The target is dUTP diphosphatase: MKVRGFEVVNETNRKFPGQTISLPIRGDKGSAGYDFFSNETVSIAAGEKHIFWTDVKSYMQEDEVLNIYVRSSIGIKKGLLLCNGTGIIDSSYYSNPGNDGNIGIAIKNFSSEPVTIESGERVAQGVFQKYLVADTDIVANESRVGGVGSTGR

The starting minibinder: GLQEKIRIDREEIQIIKGHLQALYRMRSTLLAARARGESTPEFEALLRQVQEQIRQSEAFLREVQAELAALEAEAQ

The predicted pose of the binder on its target:
């Protein structure tokens, strides 16, 4: 039924209540990445950090992750990068009881100048990737045979 | 201000912990597959990559936690 996609987080976990939240979209046909939008206008001083809360959660298969990257248009042109390298979201984050799966994008201004991001500006890309070995799906459907059940050779 | 920096660091720590939780699940899944006999070069490369991402993210977490502690001390 649900293969992979995006939803708005529940009302109690929104950082931008009452605002229309744009779900991530692909930039063009064939693009691997889904663009995430800023819900706010913010100026980030040189060397400072900001968290762009998306109010979006993502669902996916158990053998997939969503990798988050800074969009090249703000990384190359404005000097904004993820604080901690590449962000990674897995299927267990969706609807978690802490924040309903709200995706936050932590960005640092590595330039020497203040940078303003406007509401509606594309700040990051998410790319879905498969990471599990197919055998784990086969093992889940049948018992292991030939000895130690939890160990393999 | 100082309180805003503290709030941002607390939120960043939450985000890093979420990334780490995903990476720990990946590592656990890959280690279980290895125990069942997976040993292709591609599999070993993926496991090594996940382990390196964990080390990097744990280092980032420690950095932000130290920064937060210093900011909280300054706010006292």

All structures and outcomes described here are computed predictions, and none was measured in an experiment.

## Variant 1: T29R

T29R gave a better predicted binder and became the baseline. On the binder's first helix, Thr29 had rested against the target's Leu132. Arg29 instead reached the target's Glu62, lying against it and hydrogen bonding to its backbone. A long, positively charged side chain probably suited this acidic loop residue.

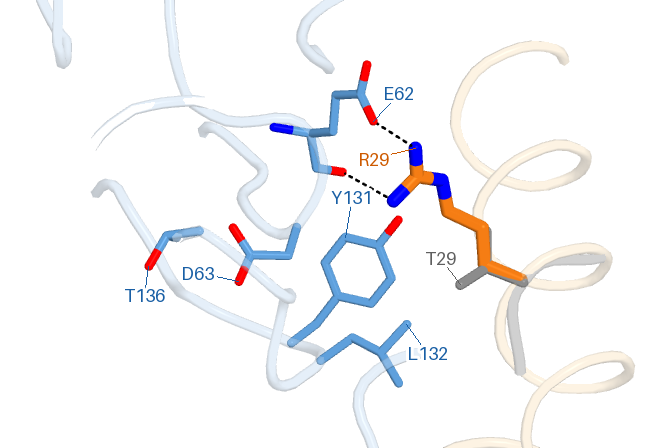
T29R near the target's Glu62 and Leu132, with the old side chain gray, the new one orange and target residues blue. Dashes in these pictures mark polar contacts in a single prediction; the text counts only contacts that most of the models share.

## Variant 2: I15T

I15T was predicted to be severely damaging. The binder's Ile15, in the first helix, had nestled against the target's Ile51, Trp53 and Gly104; with threonine, the binder could not be placed reliably. Threonine is branched like isoleucine but smaller and polar, so it probably covered this hydrophobic patch poorly.

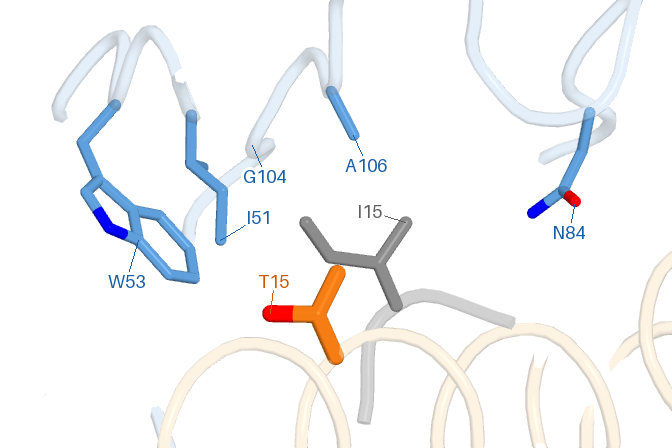
I15T beside the target's Ile51, Trp53 and Gly104.

## Variant 3: I8V and R29Q

Together, I8V and R29Q were predicted to weaken binding. Early in the first helix, Val8 touched the target's Lys49 and Ile51, as Ile8 had. Gln29 left the target's Glu62 for Tyr131 and Leu132, hydrogen bonding to the tyrosine, and the binder's Leu30 also settled against Leu132. Losing arginine's reach and charge may have outweighed these gains, though the smaller valine could share the blame.

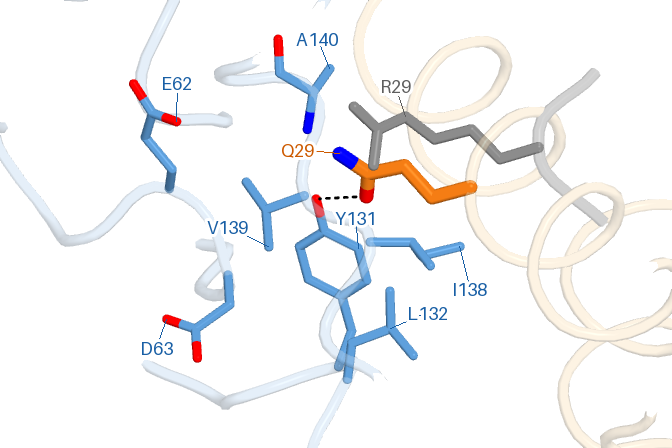
R29Q near the target's Glu62, Tyr131 and Leu132.

## Variant 4: E11D and I15L

The variant with E11D and I15L was a poorer predicted binder. Both first-helix positions kept their packing partners, but Asp11 lacked the hydrogen bond that Glu11 had made to the target's Trp53. The binder also shifted: its His19 moved from the target's Gly87 toward Gly85 and Thr86, and its Met26 lost the target's Val65. Either aspartate's shorter reach or leucine's different branching could have disturbed the fit.

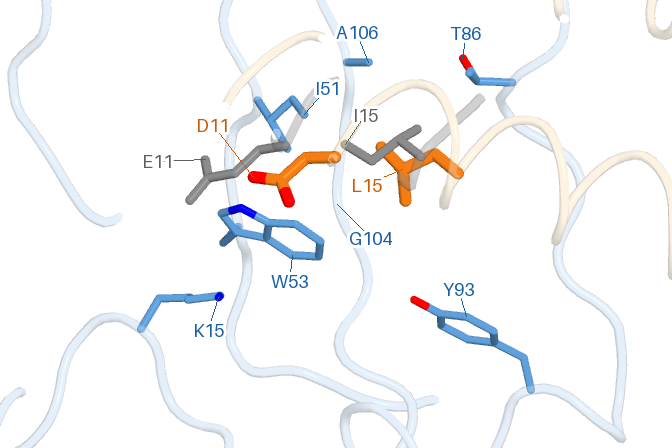
I15L and E11D beside the target's Ile51, Trp53 and Gly104.

## Variant 5: M26R

M26R was expected to make a far weaker binder. Met26, on the binder's first helix, had lain among the target's Val65, Ile88 and Tyr131, and the arginine variant yielded no trustworthy complex. Both side chains are long and flexible, but burying a charge among largely nonpolar groups is costly, which likely explains the loss.

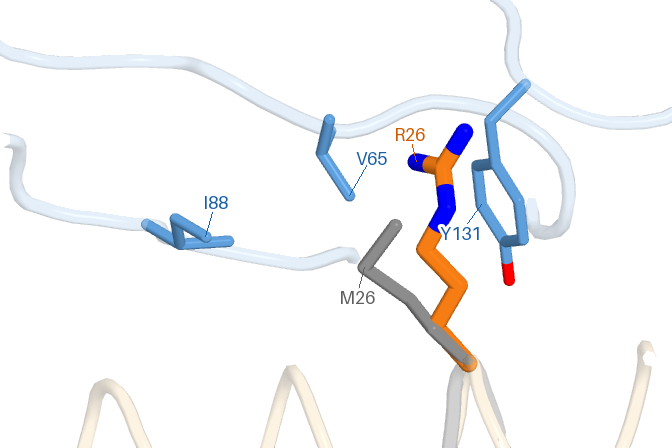
M26R near the target's Val65, Ile88 and Tyr131, with the variant overlaid on the earlier design's pose.

## Variant 6: L30E

L30E was predicted to be damaging. Late in the first helix, Leu30 had only grazed the target's Tyr131 and Leu132. Glu30 made firmer contact with Leu132, and the binder's Phe43 gained contacts with the target's Leu132 and Val133. These additions do not explain the outcome, although a carboxylate may have been unwelcome beside nonpolar side chains.

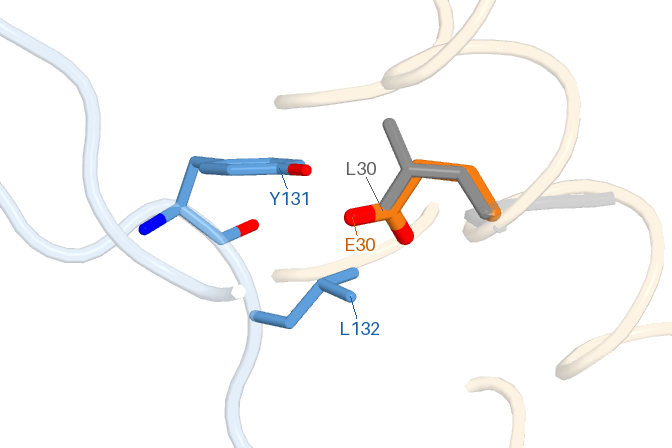
L30E beside the target's Tyr131 and Leu132, with the old binder overlaid on the new pose.

## Variant 7: A22L

With A22L, predicted binding weakened sharply. The binder's Ala22 had sat against the target's Ile88 and Asp90, and leucine left the binding arrangement uncertain. An alanine in direct contact often marks a spot where a helix runs very close to its partner, so there was probably no room for a larger side chain.

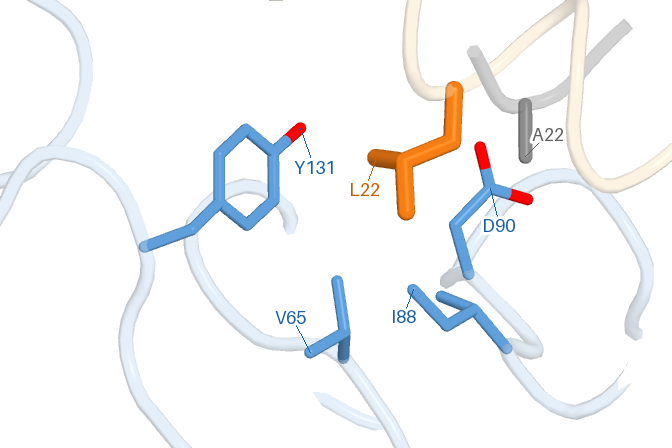
A22L beside the target's Ile88 and Asp90.

## Variant 8: L46R and E58Q

The combination of L46R and E58Q was predicted to be advantageous, and both changes joined the baseline. On the binder's second helix, Arg46 lay against the target's Tyr131, as Leu46 had, while position 58 made no lasting target contact with either side chain. The contacts therefore offer no clear explanation. Arginine can interact well with an aromatic ring, and both changes made the binder's net charge more positive, but neither can be credited alone.

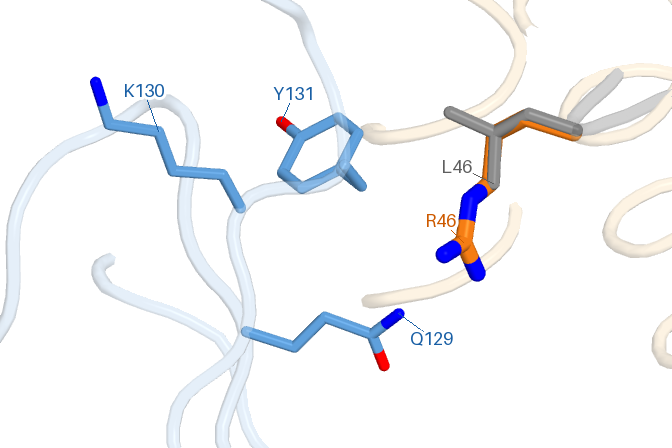
L46R near the target's Lys130 and Tyr131, with the old binder overlaid on the new pose.

## Variant 9: A22L and V64L

Pairing A22L with V64L produced a much poorer predicted binder, with no dependable placement on the target. In the baseline, Ala22 had touched the target's Asp90, while Val64, on the second helix, had only brushed the target's Lys49. Since A22L had been severely damaging alone, crowding at position 22 was the likely cause, and little could be learned about V64L.

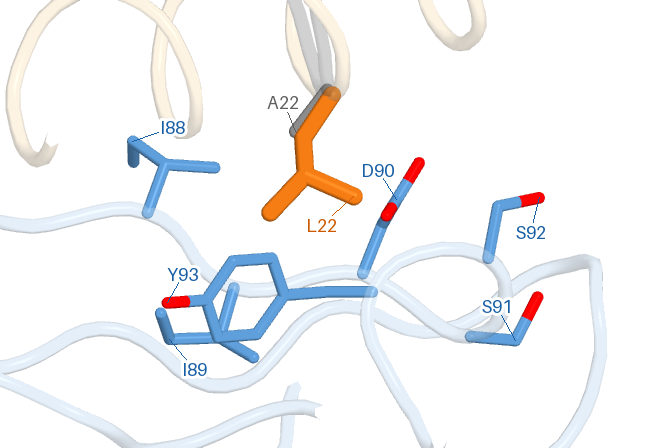
A22L near the target's Ile88 and Asp90, with the variant overlaid on the earlier design's pose.

## Variant 10: E12Q and F60L

E12Q with F60L was predicted to weaken binding greatly. The first helix's Glu12 had formed a salt bridge with the target's Lys49 and touched Cys83, while the second helix's Phe60 had leaned on the target's Asn84. No convincing complex emerged for the variant. It had lost both a negative charge and a broad aromatic surface, and either could have mattered.

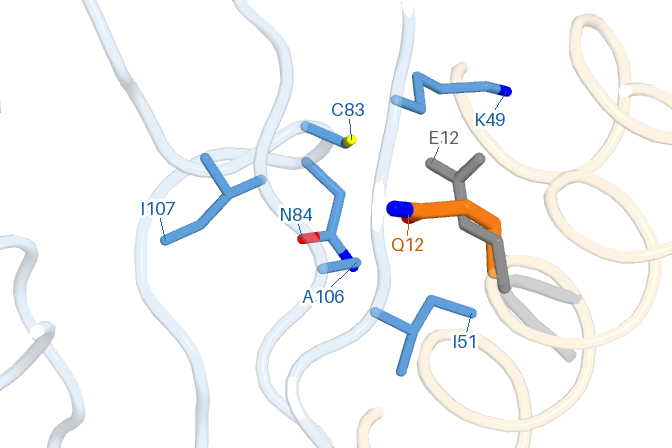
E12Q near the target's Lys49 and Cys83, with the variant overlaid on the earlier design's pose.

## Variant 11: E52Q

E52Q was expected to give a weaker binder. Neither glutamate nor glutamine at this second-helix position contacted the target consistently, yet the binder's Arg46 lost its contact with the target's Tyr131. The effect may have been indirect, and its mechanism was unclear. It did show that removing negative charge from the binder was not always favorable.

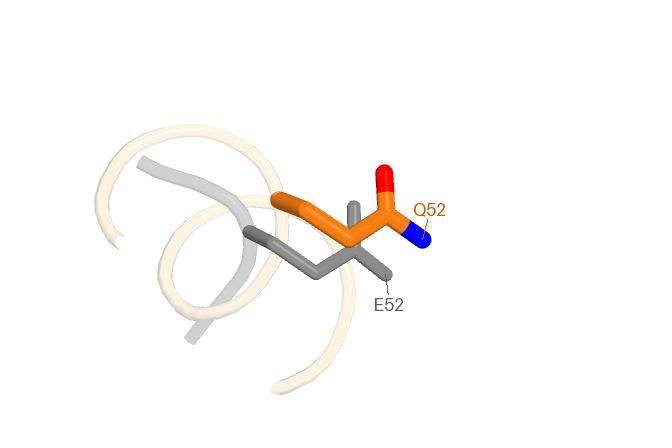
E52Q, with no target residue close enough to be drawn.

## Variant 12: R34Q and R46M

Introducing R34Q and R46M led to a poorer predicted binder. Position 34, on the first helix, stayed without a regular target partner. Met46 retained Arg46's contact with the target's Tyr131, and the binder's Phe43 picked up the target's Val133. The contacts did not account for the decline. It would fit a preference for arginine at position 46, but two positive charges were removed at once.

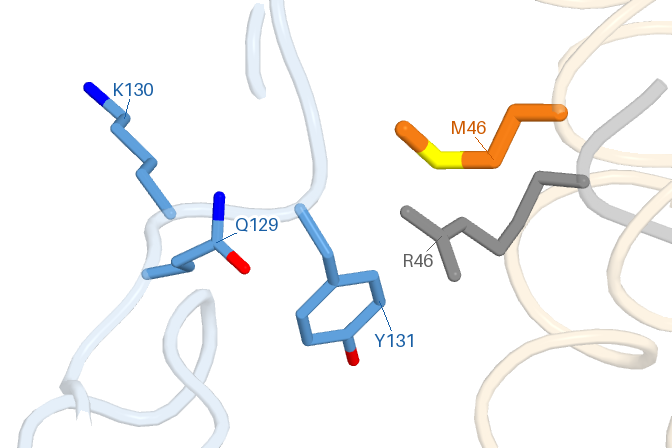
R46M near the target's Lys130 and Tyr131.

## Variant 13: E12Q and S39M

E12Q and S39M together were predicted to be very damaging. Gln12 could still hydrogen bond to the target's Lys49, but the salt bridge and the Cys83 contact were gone. The binder shifted, and its Ile16, His19 and Arg25 lost interactions with the target's Asn84, Gly87 and Ser92, respectively. Position 39, in the binder's loop, had no steady partner before or after. Two large losses now shared E12Q, suggesting that this charge helped anchor the helix, although the change was never tested alone.

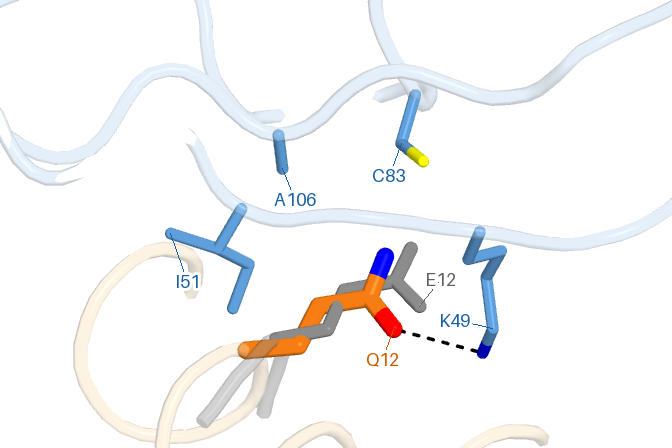
E12Q beside the target's Lys49 and Cys83.

## Variant 14: K5E and I8P

The variant carrying K5E and I8P was expected to be a far weaker binder, and its position on the target was unresolved. The binder's Lys5 had made slight contact with the target's Glu48, and its Ile8 had covered the target's Lys49 and Ile51. Proline lacks the backbone NH needed for helical hydrogen bonding and may have distorted the first helix. Glu5 may also have repelled Glu48.

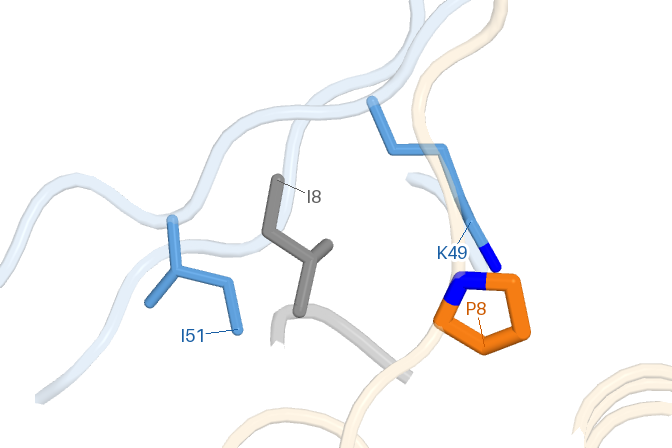
I8P near the target's Lys49 and Ile51, with the variant overlaid on the earlier design's pose.

## Variant 15: S57Q

S57Q was predicted to strengthen binding and was carried into the baseline. Ser57, on the second helix, had made no stable target contact. Gln57 hydrogen bonded to the backbone of the target's Asn84 and touched Ile88, which the binder's Ala22 also contacted again. Glutamine's extra length apparently bridged a gap that serine could not.

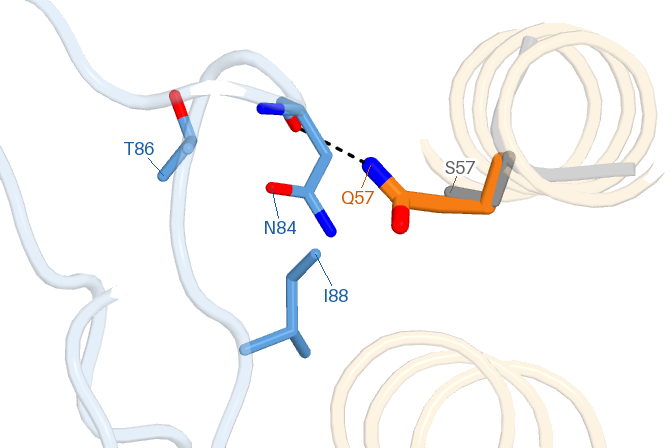
S57Q beside the target's Asn84 and Ile88.

## Variant 16: E11Y

E11Y made a much poorer predicted binder. Glu11, on the first helix, had lain against the target's Ile51 and Trp53 and hydrogen bonded to the tryptophan. With tyrosine, no reliable binding geometry was found. An aromatic ring might seem a natural partner for these residues, but it probably could not reproduce glutamate's slim fit and hydrogen bond.

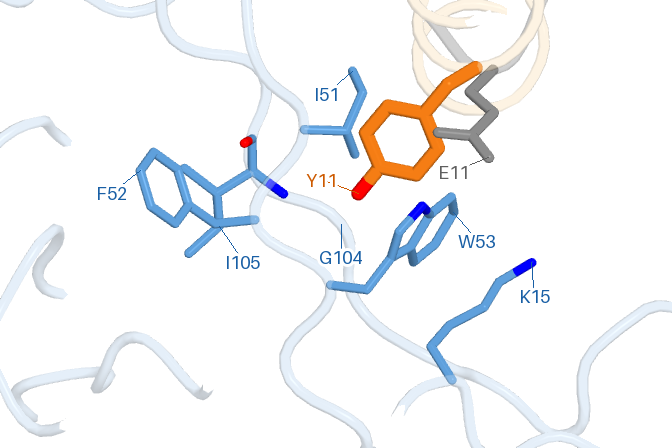
E11Y beside the target's Ile51 and Trp53.

## What the predictions favor

The best design overall carried T29R, L46R, S57Q and E58Q: GLQEKIRIDREEIQIIKGHLQALYRMRSRLLAARARGESTPEFEARLRQVQEQIRQQQAFLREVQAELAALEAEAQ

It was a far better predicted binder than the starting design, with a confidently modelled interface. In that model, the binder's Arg29 also formed a salt bridge with the target's Glu62, and its Arg46 hydrogen bonded to the backbone of the target's Tyr131.

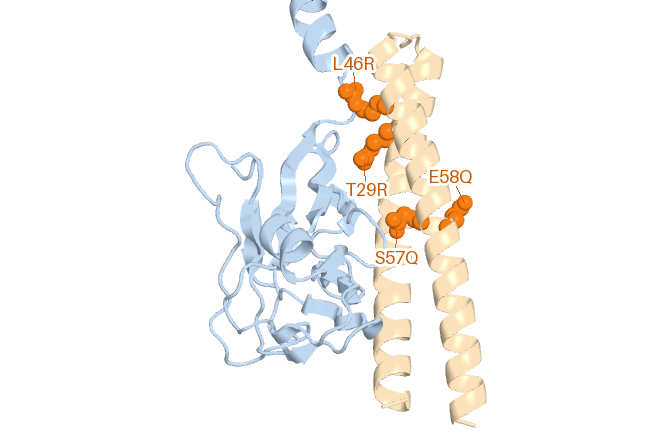
The final complex, with the target pale blue, the binder pale orange and side chains that differ from the start as orange spheres.

The binder's first helix carries most of the interface. The predictions favor hydrophobic side chains at binder positions 8, 15 and 26: isoleucines against the target's Ile51, and methionine against its Val65 and Tyr131. Position 22 appears to need something as small as alanine, next to His19, whose hydrogen bond to the target's Ile88 backbone was never tested directly.

Around this core, the predictions favor long polar side chains: the binder's Glu11 for the target's Trp53, Arg29 for Glu62 and Gln57 for the Asn84 backbone. Support for the binder's Glu12 facing the target's Lys49, and Arg46 facing Tyr131, comes only from paired changes. The changes to avoid are a small polar residue at binder position 15, charge at 26 or 30, bulk at 11 or 22, and probably proline in the first helix or loss of the negative charge at 12.